A binder for this site had to cover exposed hydrophobic side chains while accommodating the charged groups and open loop backbone around them. The target was the sulfur carrier subunit of molybdopterin synthase from an Alphaproteobacteria bacterium, and the binder was a helical miniprotein of 93 residues.

Target sequence: MSGSITLTVNLFGAFRGHENGKPLTLSLPHGATLVQARSALKAALNDHPLIDDSALADETQILPEDAVFERDTQLAILPPVCGG

Starting binder: SKKERKKLMKKLSIFQTAAVFIVYMAIEKAIKNGLIPLEKVDEYLKDPKEFLKLLKENGYLSEENFQEIEEELKGYEEEAVKVLKVLVEEMKQ

Backbone model:
């Protein structure tokens, strides 16, 4: 069995309506990309329309598009801000 | 610096960090749209409560985001401002 990692995704703003704002846990392959994580989030959040415009952040940065996840990680999904 | 920002952010929870990043994104949008000049952001951060209200009143933060940010950053306002100043300084480079 290939290794997997767990992403714990804390919900903010418009995303808090899902299960009263409880964090989501995603099981992904070791080395999963941000694209793969976003796809898993879409499935878990019933294709919430704001996911494609959202940002993901860890404890120190808003994650770049080329981010990869190699360890269990705590994340927050940040709703888009208006304007622009 | 990025190293300085990471050191400051270790004092914050994931929830507080998310709130700071939402404020930062609102500031970035306000600058792009001409509400505030980049070189004046440090002055606005001297009164962060009024700055958040300004961002909300001009549509850069929803009422829900504004209230969530105030709740999450209660008691950590000085730490949040320090992180925001470093993020804004990074934006200038």
């Amino acid at each position: 069995m290939s290794g997997s990692i767990t992403l714990t995704v804390n919900l903010f703003g418009a995303f808090r309506g899902h299960e009263n704002g409880k964090p989501l846990t995603l099981s992904l392959p070791h080395g999963a990309t941000l694209v793969q994580a976003r796809s898993a989030l879409k499935a878990a959040l019933n294709d919430h329309p704001l996911i494609d415009d959202s940002a993901l952040a860890d404890e120190t940065q808003i994650l770049p598009e080329d981010a990869v996840f190699e360890r269990d990680t705590q994340l927050a999904i940040l709703p888009p801000v208006c304007g622009g | 610096s990025k190293k300085e920002r990471k050191k400051l952010m270790k004092k914050l929870s994931i929830f507080q960090t998310a709130a700071v990043f939402i404020v930062y994104m609102a500031i970035e949008k306000a600058i792009k749209n001409g509400l505030i000049p980049l070189e004046k952001v440090d002055e606005y951060l001297k009164d962060p409560k009024e700055f958040l209200k300004l961002l909300k009143e001009n549509g850069y933060l929803s009422e829900e985001n504004f209230q969530e940010i105030e709740e999450e950053l209660k008691g950590y306002e000085e730490e949040a401002v320090k992180v925001l100043k470093v993020l804004v300084e990074e934006m200038k480079q």

All structures and effects here came from a structural model, so they are plausible predictions that have not been checked by experiment.

The binder's second helix lay across target Phe12, Ile62, Leu78 and Val81. Its first helix met target Thr60, and its fifth faced target Gly13 and Arg16. Each trial was made on, and compared with, the best design so far, which I call the template. Substitutions always refer to the binder.

Trial 1 was Ala18Arg, replacing a small helix 2 residue that rested on target Phe12. Predicted affinity was lower. The model could not place the variant reliably, so there were no new contacts to inspect, but a charged group may have been costly to bury on this largely nonpolar patch.

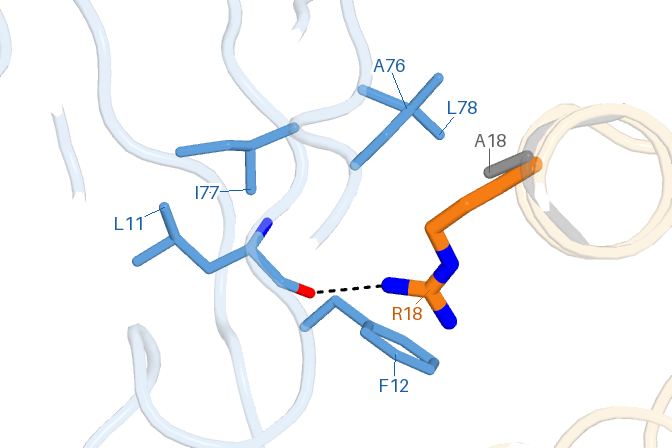
Ala18Arg, with the old side chain in gray, the new one in orange, and target residues including Phe12, Ala76 and Leu78 in blue. These views use one predicted model apiece and draw its polar contacts as dashes; the text counts only contacts that most of the models share.

Trial 2 paired Met25Asp with Glu64Asp. The methionine, on helix 2, lay against target Ile62, Leu78 and Val81, while the helix 5 glutamate only grazed target Gly13. The calculation strongly disfavored the pair and gave no dependable binding mode. A carboxylate among aliphatic side chains, stripped of water and lacking a partner, was the likelier problem, though neither substitution was tested alone.

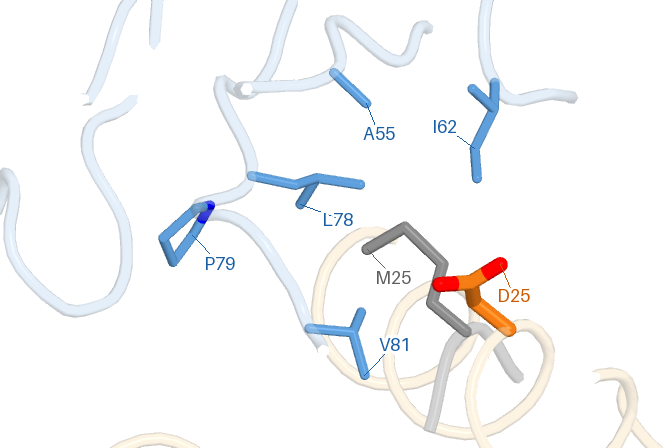
Met25Asp beside target Ile62, Leu78 and Val81.

In trial 3, Met25Ser changed the same methionine, and Lys29Met replaced a lysine one turn along that leaned on target Val81. Binding was predicted to weaken greatly, and the docking became uncertain. Serine was probably too short and polar to cover the hydrophobic patch, although the change at 29 could have contributed.

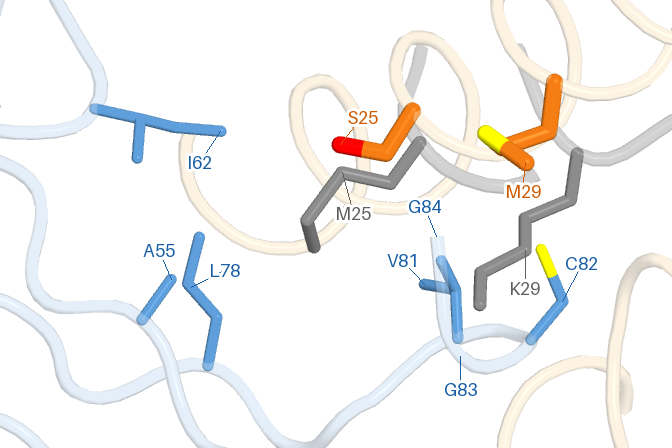
Met25Ser and Lys29Met with target Ile62, Leu78, Val81 and Cys82.

Trial 4 combined Ile14Glu, Lys29Ala, Glu64Pro and Asn65Ala. Binder Ile14, on helix 2, had touched target Asn10, Glu59, Leu75 and Ala76. The lysine had met target Val81, and the two helix 5 residues had made only glancing contact. The predicted effect was strongly negative, with no trustworthy complex. An acid near target Glu59 and a proline in a helix were both reasonable suspects.

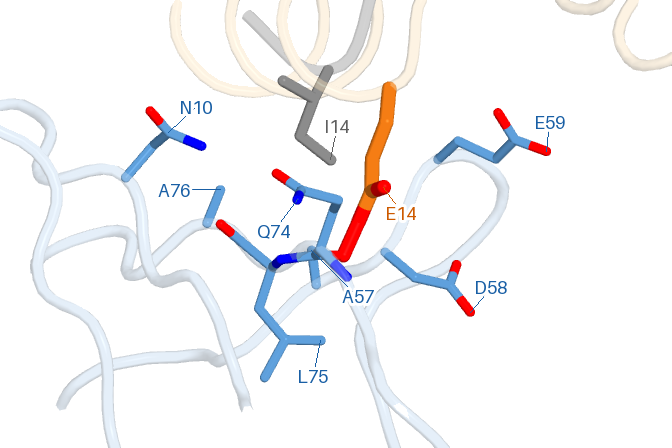
Ile14Glu among target Asn10, Glu59, Leu75 and Ala76.

Trial 5 made Arg5Ser, Phe21Thr, Lys29Phe and Glu68Tyr. Binder Arg5 had hydrogen bonded to the backbone of target Thr60, Phe21 had sat among target Ala57, Thr60, Gln61, Ile62 and Leu78, and Lys29 had touched target Val81. Binder Glu68 had contacted target Phe12, bonded to the Gly13 backbone and formed a salt bridge with Arg16. Predicted affinity was far lower, and no clear arrangement emerged. Losing aromatic packing and polar anchors together presumably cost too much.

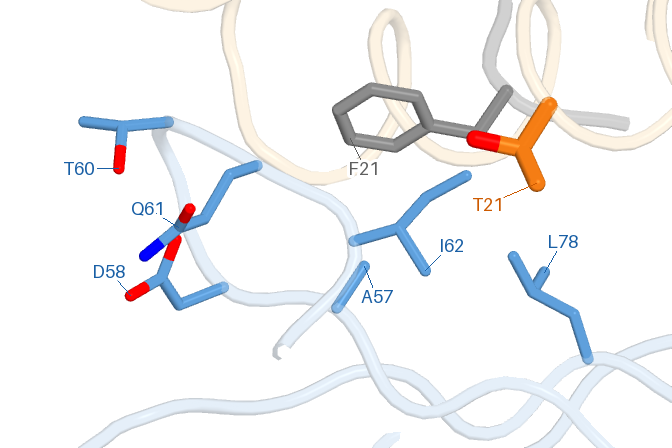
Phe21Thr with target Ala57, Thr60, Gln61, Ile62 and Leu78.

Trial 6 comprised Ala26Met, Asn33Leu, Tyr60Trp and Glu72Gly. The alanine and asparagine had brushed the target's C-terminal tail, the loop tyrosine had rested on target Gly83, and the glutamate had paired with target Arg16. This set was disfavored by the calculation. Binder Met26 now packed against target Val81, but the tryptophan only skimmed that valine, and positions 33 and 72 had no lasting contact. The added packing apparently did not repay the losses.

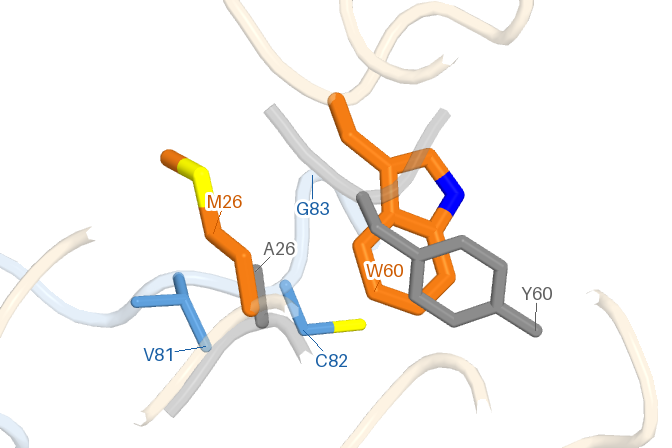
Tyr60Trp and Ala26Met near target Val81, Cys82 and Gly83.

Trial 7, Ala18Tyr, returned to the alanine over target Phe12. Predicted affinity was essentially unchanged, so the template stayed. The ring reached target Asn10, Phe12, Ala76 and Leu78, and binder Met25 gained target Ala55, but binder Ile14 lost target Leu75 and the Glu72 salt bridge disappeared. These shifts may have cancelled. Since a tyrosine fitted, size alone seemed a poor explanation for the arginine result.

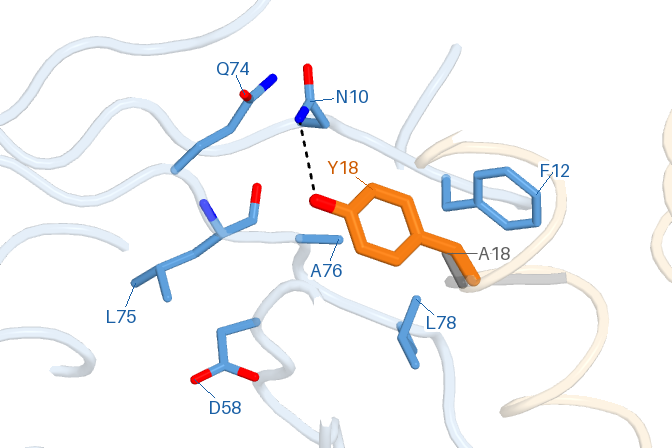
Ala18Tyr with target Asn10, Phe12, Ala76 and Leu78.

Trial 8 was Glu4Thr, at a helix 1 position without persistent target contact. The calculation was indifferent to it, and it was not kept. The threonine did not engage the target either, which probably explained the result.

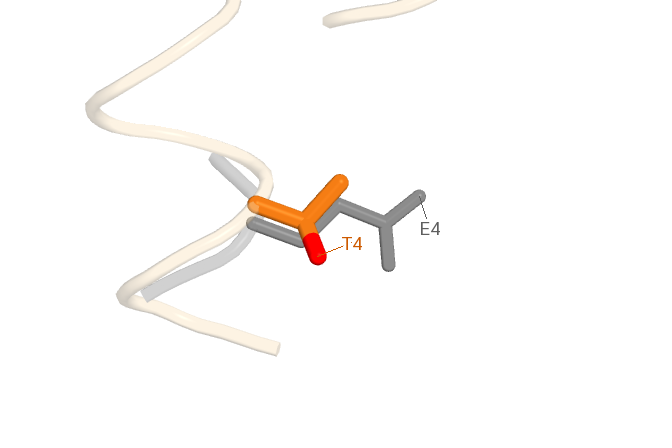
Glu4Thr, with no target residue near enough to be drawn.

In trial 9, Ala18Ile and Phe21Leu altered the residue over target Phe12 and the ring lying between target Ala57, Ile62 and their neighbors. The pair was predicted to weaken binding sharply, and the model found no convincing placement. Both new residues were hydrophobic, which suggested that shape mattered too: leucine lacks a flat face, and isoleucine branches close to the backbone. Either could have been responsible.

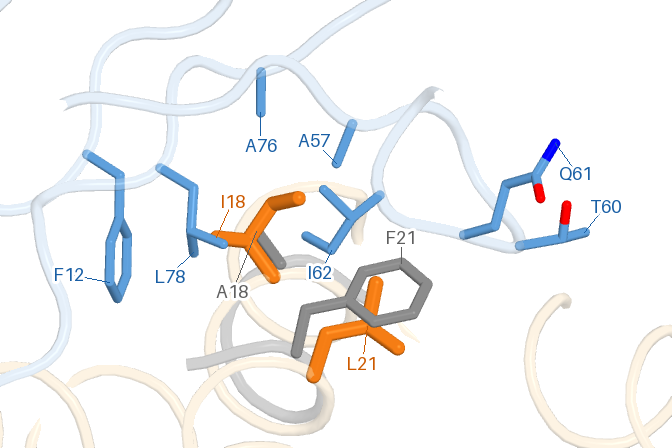
Phe21Leu and Ala18Ile with target Phe12, Ala57, Ile62 and Leu78.

Trial 10 was Ile22Met, at a helix 2 position touching target Leu78 and Pro79. Predicted affinity was higher, and this became the template. The methionine kept both contacts and added target Phe12 and Val81, while binder Leu61 also settled against that valine. A longer, unbranched side chain probably spanned the hydrophobic surface more completely.

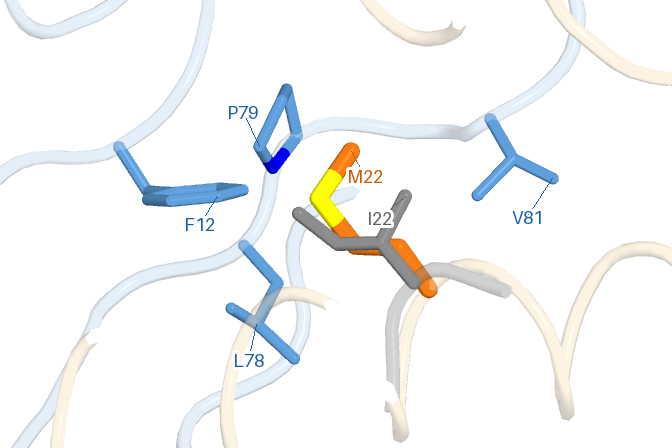
Ile22Met with target Phe12, Leu78, Pro79 and Val81.

Trial 11 introduced Phe15Gly, Ala18Glu, Met25Lys and Glu68Gln. The phenylalanine had covered target Asn10 and Phe12, the alanine target Phe12, and the methionine its aliphatic patch, while the glutamate had held target Gly13 and Arg16. The predicted effect was negative. Binder Gly15 lost contact, although Glu18 gained packing and a hydrogen bond to target Asn10. The lysine missed target Leu78, the glutamine made a hydrogen bond to target Arg16 in place of a salt bridge, and binder Glu72 lost its bridge too. Poorer hydrophobic cover and charge pairing plausibly outweighed the gains.

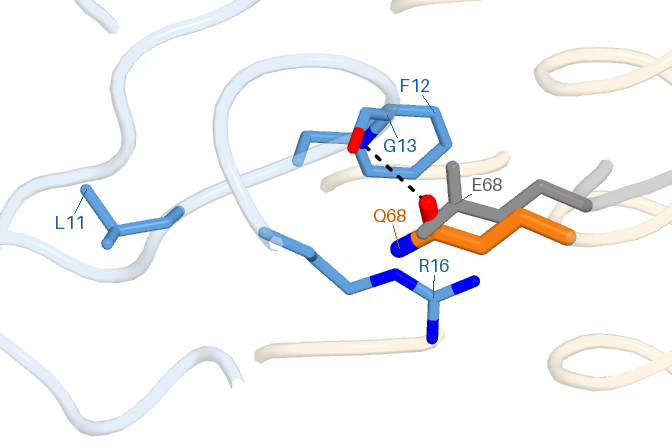
Glu68Gln beside target Phe12, Gly13 and Arg16.

Trial 12, Phe21Tyr, added a hydroxyl to the ring that contacted target Ala57, Thr60, Gln61 and Ile62. It was heavily disfavored by the calculation, which no longer settled on a bound structure. This single substitution isolated position 21 as sensitive. The likely reason was a snug site offering the hydroxyl neither room nor a partner.

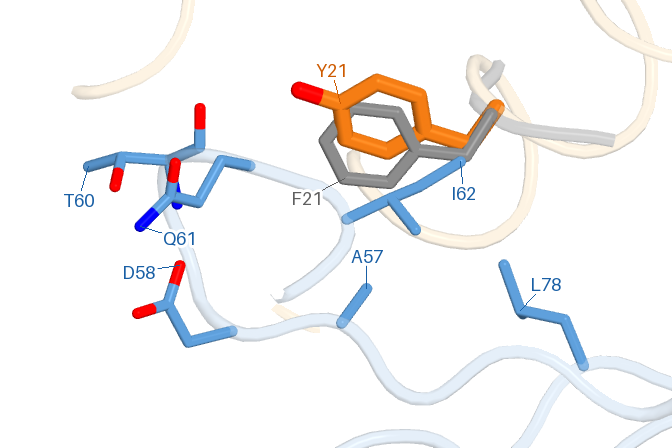
Phe21Tyr among target Ala57, Thr60, Gln61 and Ile62.

Trial 13 joined Ala26Gly to Tyr60Asp. In this template the alanine touched target Val81, and the tyrosine merely brushed target Val81 and Cys82. The predicted effect was about neutral, and the template was retained. Both new residues made only faint contact with the target's tail, suggesting that these positions contributed little.

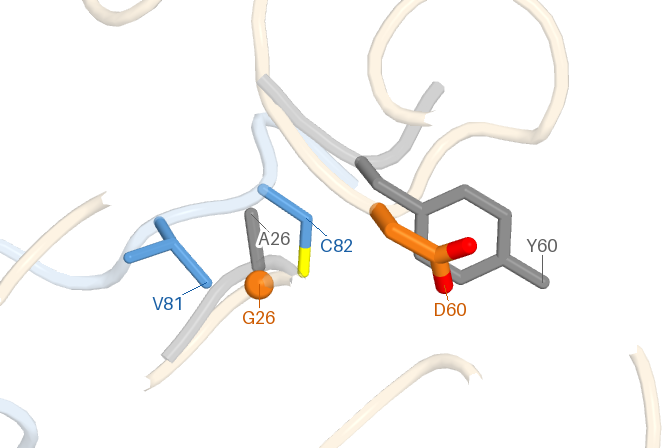
Tyr60Asp and Ala26Gly near target Val81 and Cys82.

Trial 14 made Phe21Asp, Leu61Phe, Asn65Lys and Glu72Lys. Besides the ring at 21, it replaced a loop leucine on target Val81, an asparagine grazing target Gly13 and the tail, and a glutamate contacting target Phe12 and Arg16. Predicted affinity fell steeply, and the binding geometry was unresolved. An acid in the phenylalanine's place was an obvious suspect, and a lysine near target Arg16 may have added repulsion.

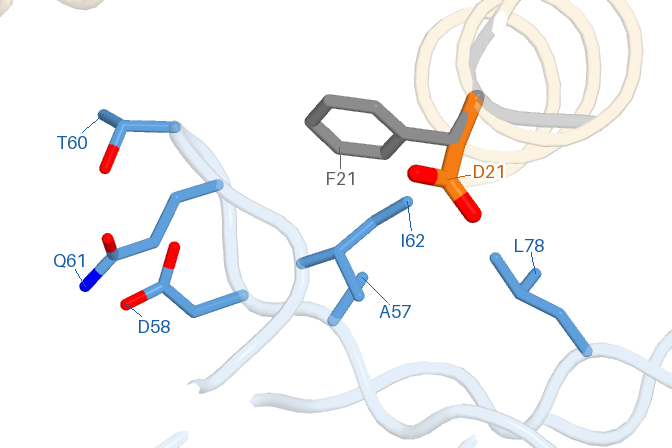
Phe21Asp, laid onto the earlier design's pose, with target Ala57, Asp58, Ile62 and Leu78.

In trial 15, Phe15Arg and Ala18Gly changed two helix 2 residues on target Phe12, the first of which also touched target Asn10. The pair was predicted to strengthen binding greatly and was carried forward. The arginine hydrogen bonded to the backbone of target Leu11 while lying against Phe12, and the glycine made only light contact. Binder Ile14 gained target Asn10, and binder Glu72 lost its salt bridge. The new hydrogen bond, perhaps helped by the room glycine left, may have outweighed the arginine's closeness to the like charge of target Arg16. Neither substitution could be credited alone.

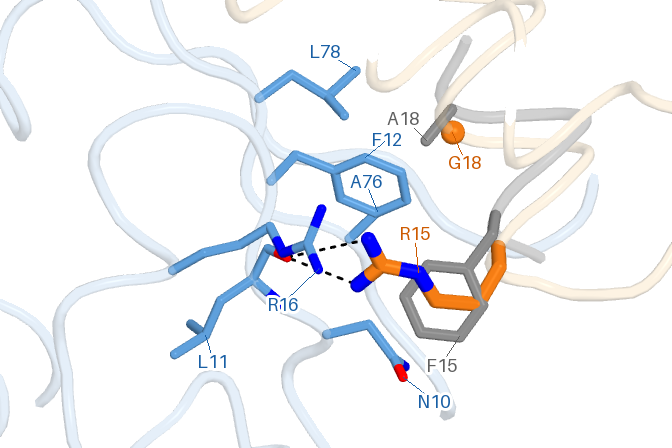
Phe15Arg and Ala18Gly with target Asn10, Leu11, Phe12 and Arg16.

Trial 16 was Met25Leu, at the residue covering target Ile62, Leu78 and Val81. Predicted affinity hardly moved, and the methionine stayed. Leucine retained only target Ile62, and binder Phe21 lost target Leu78. The thinner contacts did not explain the tie, though it suggested that nonpolar character mattered more here than exact reach.

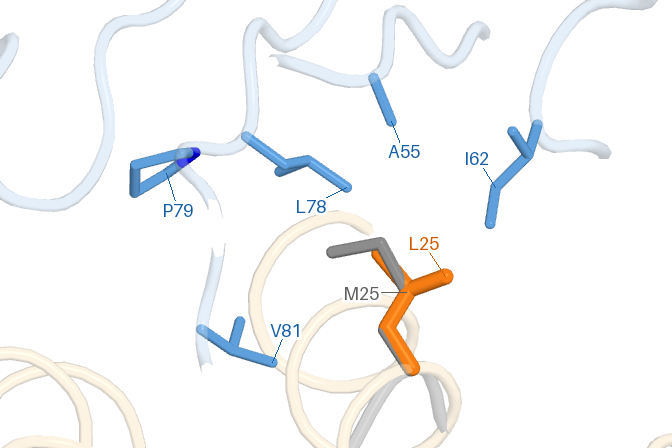
Met25Leu beside target Ile62, Leu78 and Val81.

Trial 17 combined Lys2Val, Thr17Ile, Asn65Ile and Tyr76His. The threonine, on helix 2, had touched target Glu59, and the asparagine had skimmed target Gly13 and Pro79 through Val81. The other two had no regular contact. The calculation favored this set, making it the template. Binder Ile65 packed against target Val81 and binder Ile17 remained on target Glu59, while Met22 lost target Pro79 and positions 2 and 76 stayed off the interface. Better cover of the valine was a plausible cause, but it was not isolated.

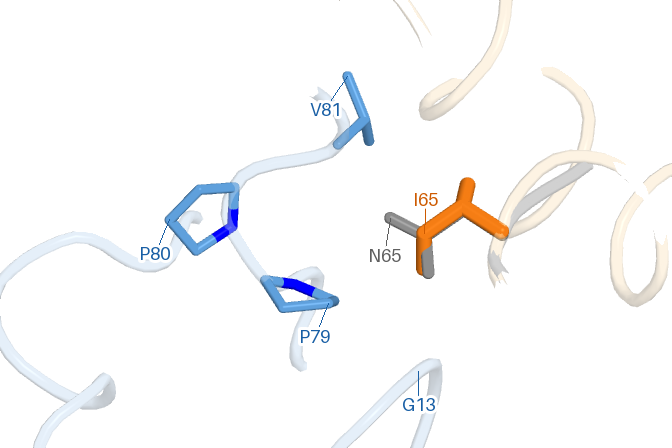
Asn65Ile with target Gly13, Pro79, Pro80 and Val81.

Trial 18 made Ala19Lys, Phe21Ile, Tyr60Trp and Leu61Ser. The alanine had grazed target Phe12, the phenylalanine had filled its usual site, the tyrosine had brushed the target's tail, and the leucine had rested on target Val81. The predicted effect was large and negative. Binder Ile21 kept only target Ile62 and Leu78, and the lysine lay on target Phe12, near the positive Arg16. The tryptophan gained target Val81, but binder Ser61 and Met22 lost it, and Met25 left target Ile62 and Leu78 for Ala55. Despite some new contacts elsewhere, the central packing appeared to have loosened.

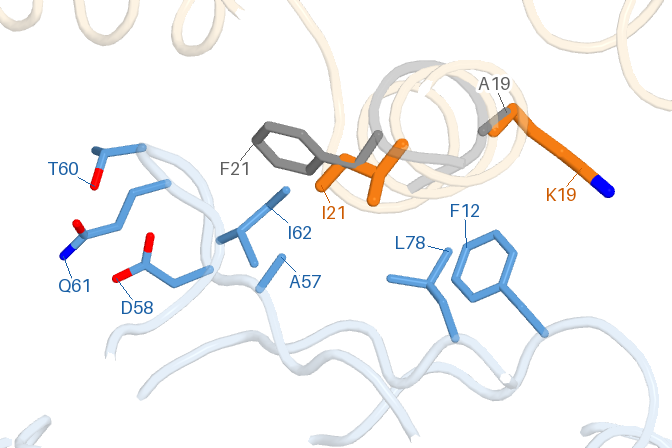
Phe21Ile and Ala19Lys with target Phe12, Ala57, Ile62 and Leu78.

The best design was therefore the one from trial 17, with a predicted affinity far higher than the starting binder's and a confidently modelled interface. It carried Lys2Val, Phe15Arg, Thr17Ile, Ala18Gly, Ile22Met, Asn65Ile and Tyr76His.

Final binder: SVKERKKLMKKLSIRQIGAVFMVYMAIEKAIKNGLIPLEKVDEYLKDPKEFLKLLKENGYLSEEIFQEIEEELKGHEEEAVKVLKVLVEEMKQ

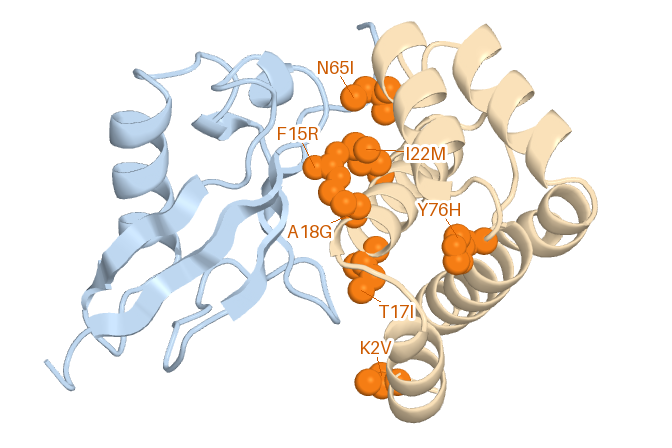
The whole final complex, with the target in pale blue, the binder in pale orange, and side chains that differ from the start as orange spheres.

For this target, the predictions favored a closely fitted hydrophobic face on helix 2. That meant phenylalanine at 21 against target Ala57 and Thr60 through Ile62, methionine at 22 spanning target Phe12, Leu78 and Val81, and methionine or leucine at 25. In the best design, binder Ile14 extended this face, and binder Leu61 and Ile65 surrounded target Val81. Around that core, the favored polar groups reached the target's backbone: Arg5 to target Thr60, Arg15 (accompanied by Gly18) to target Leu11, and Glu68 to target Gly13, with a salt bridge to target Arg16.

The calculations argued most strongly against replacing binder Phe21, even with tyrosine. They also disfavored every variant with a charge at 14 or 18 or a polar residue at 25, although most of those carried other substitutions. Binder positions 4, 26 and 60 each tolerated a change, but showed no predicted gain.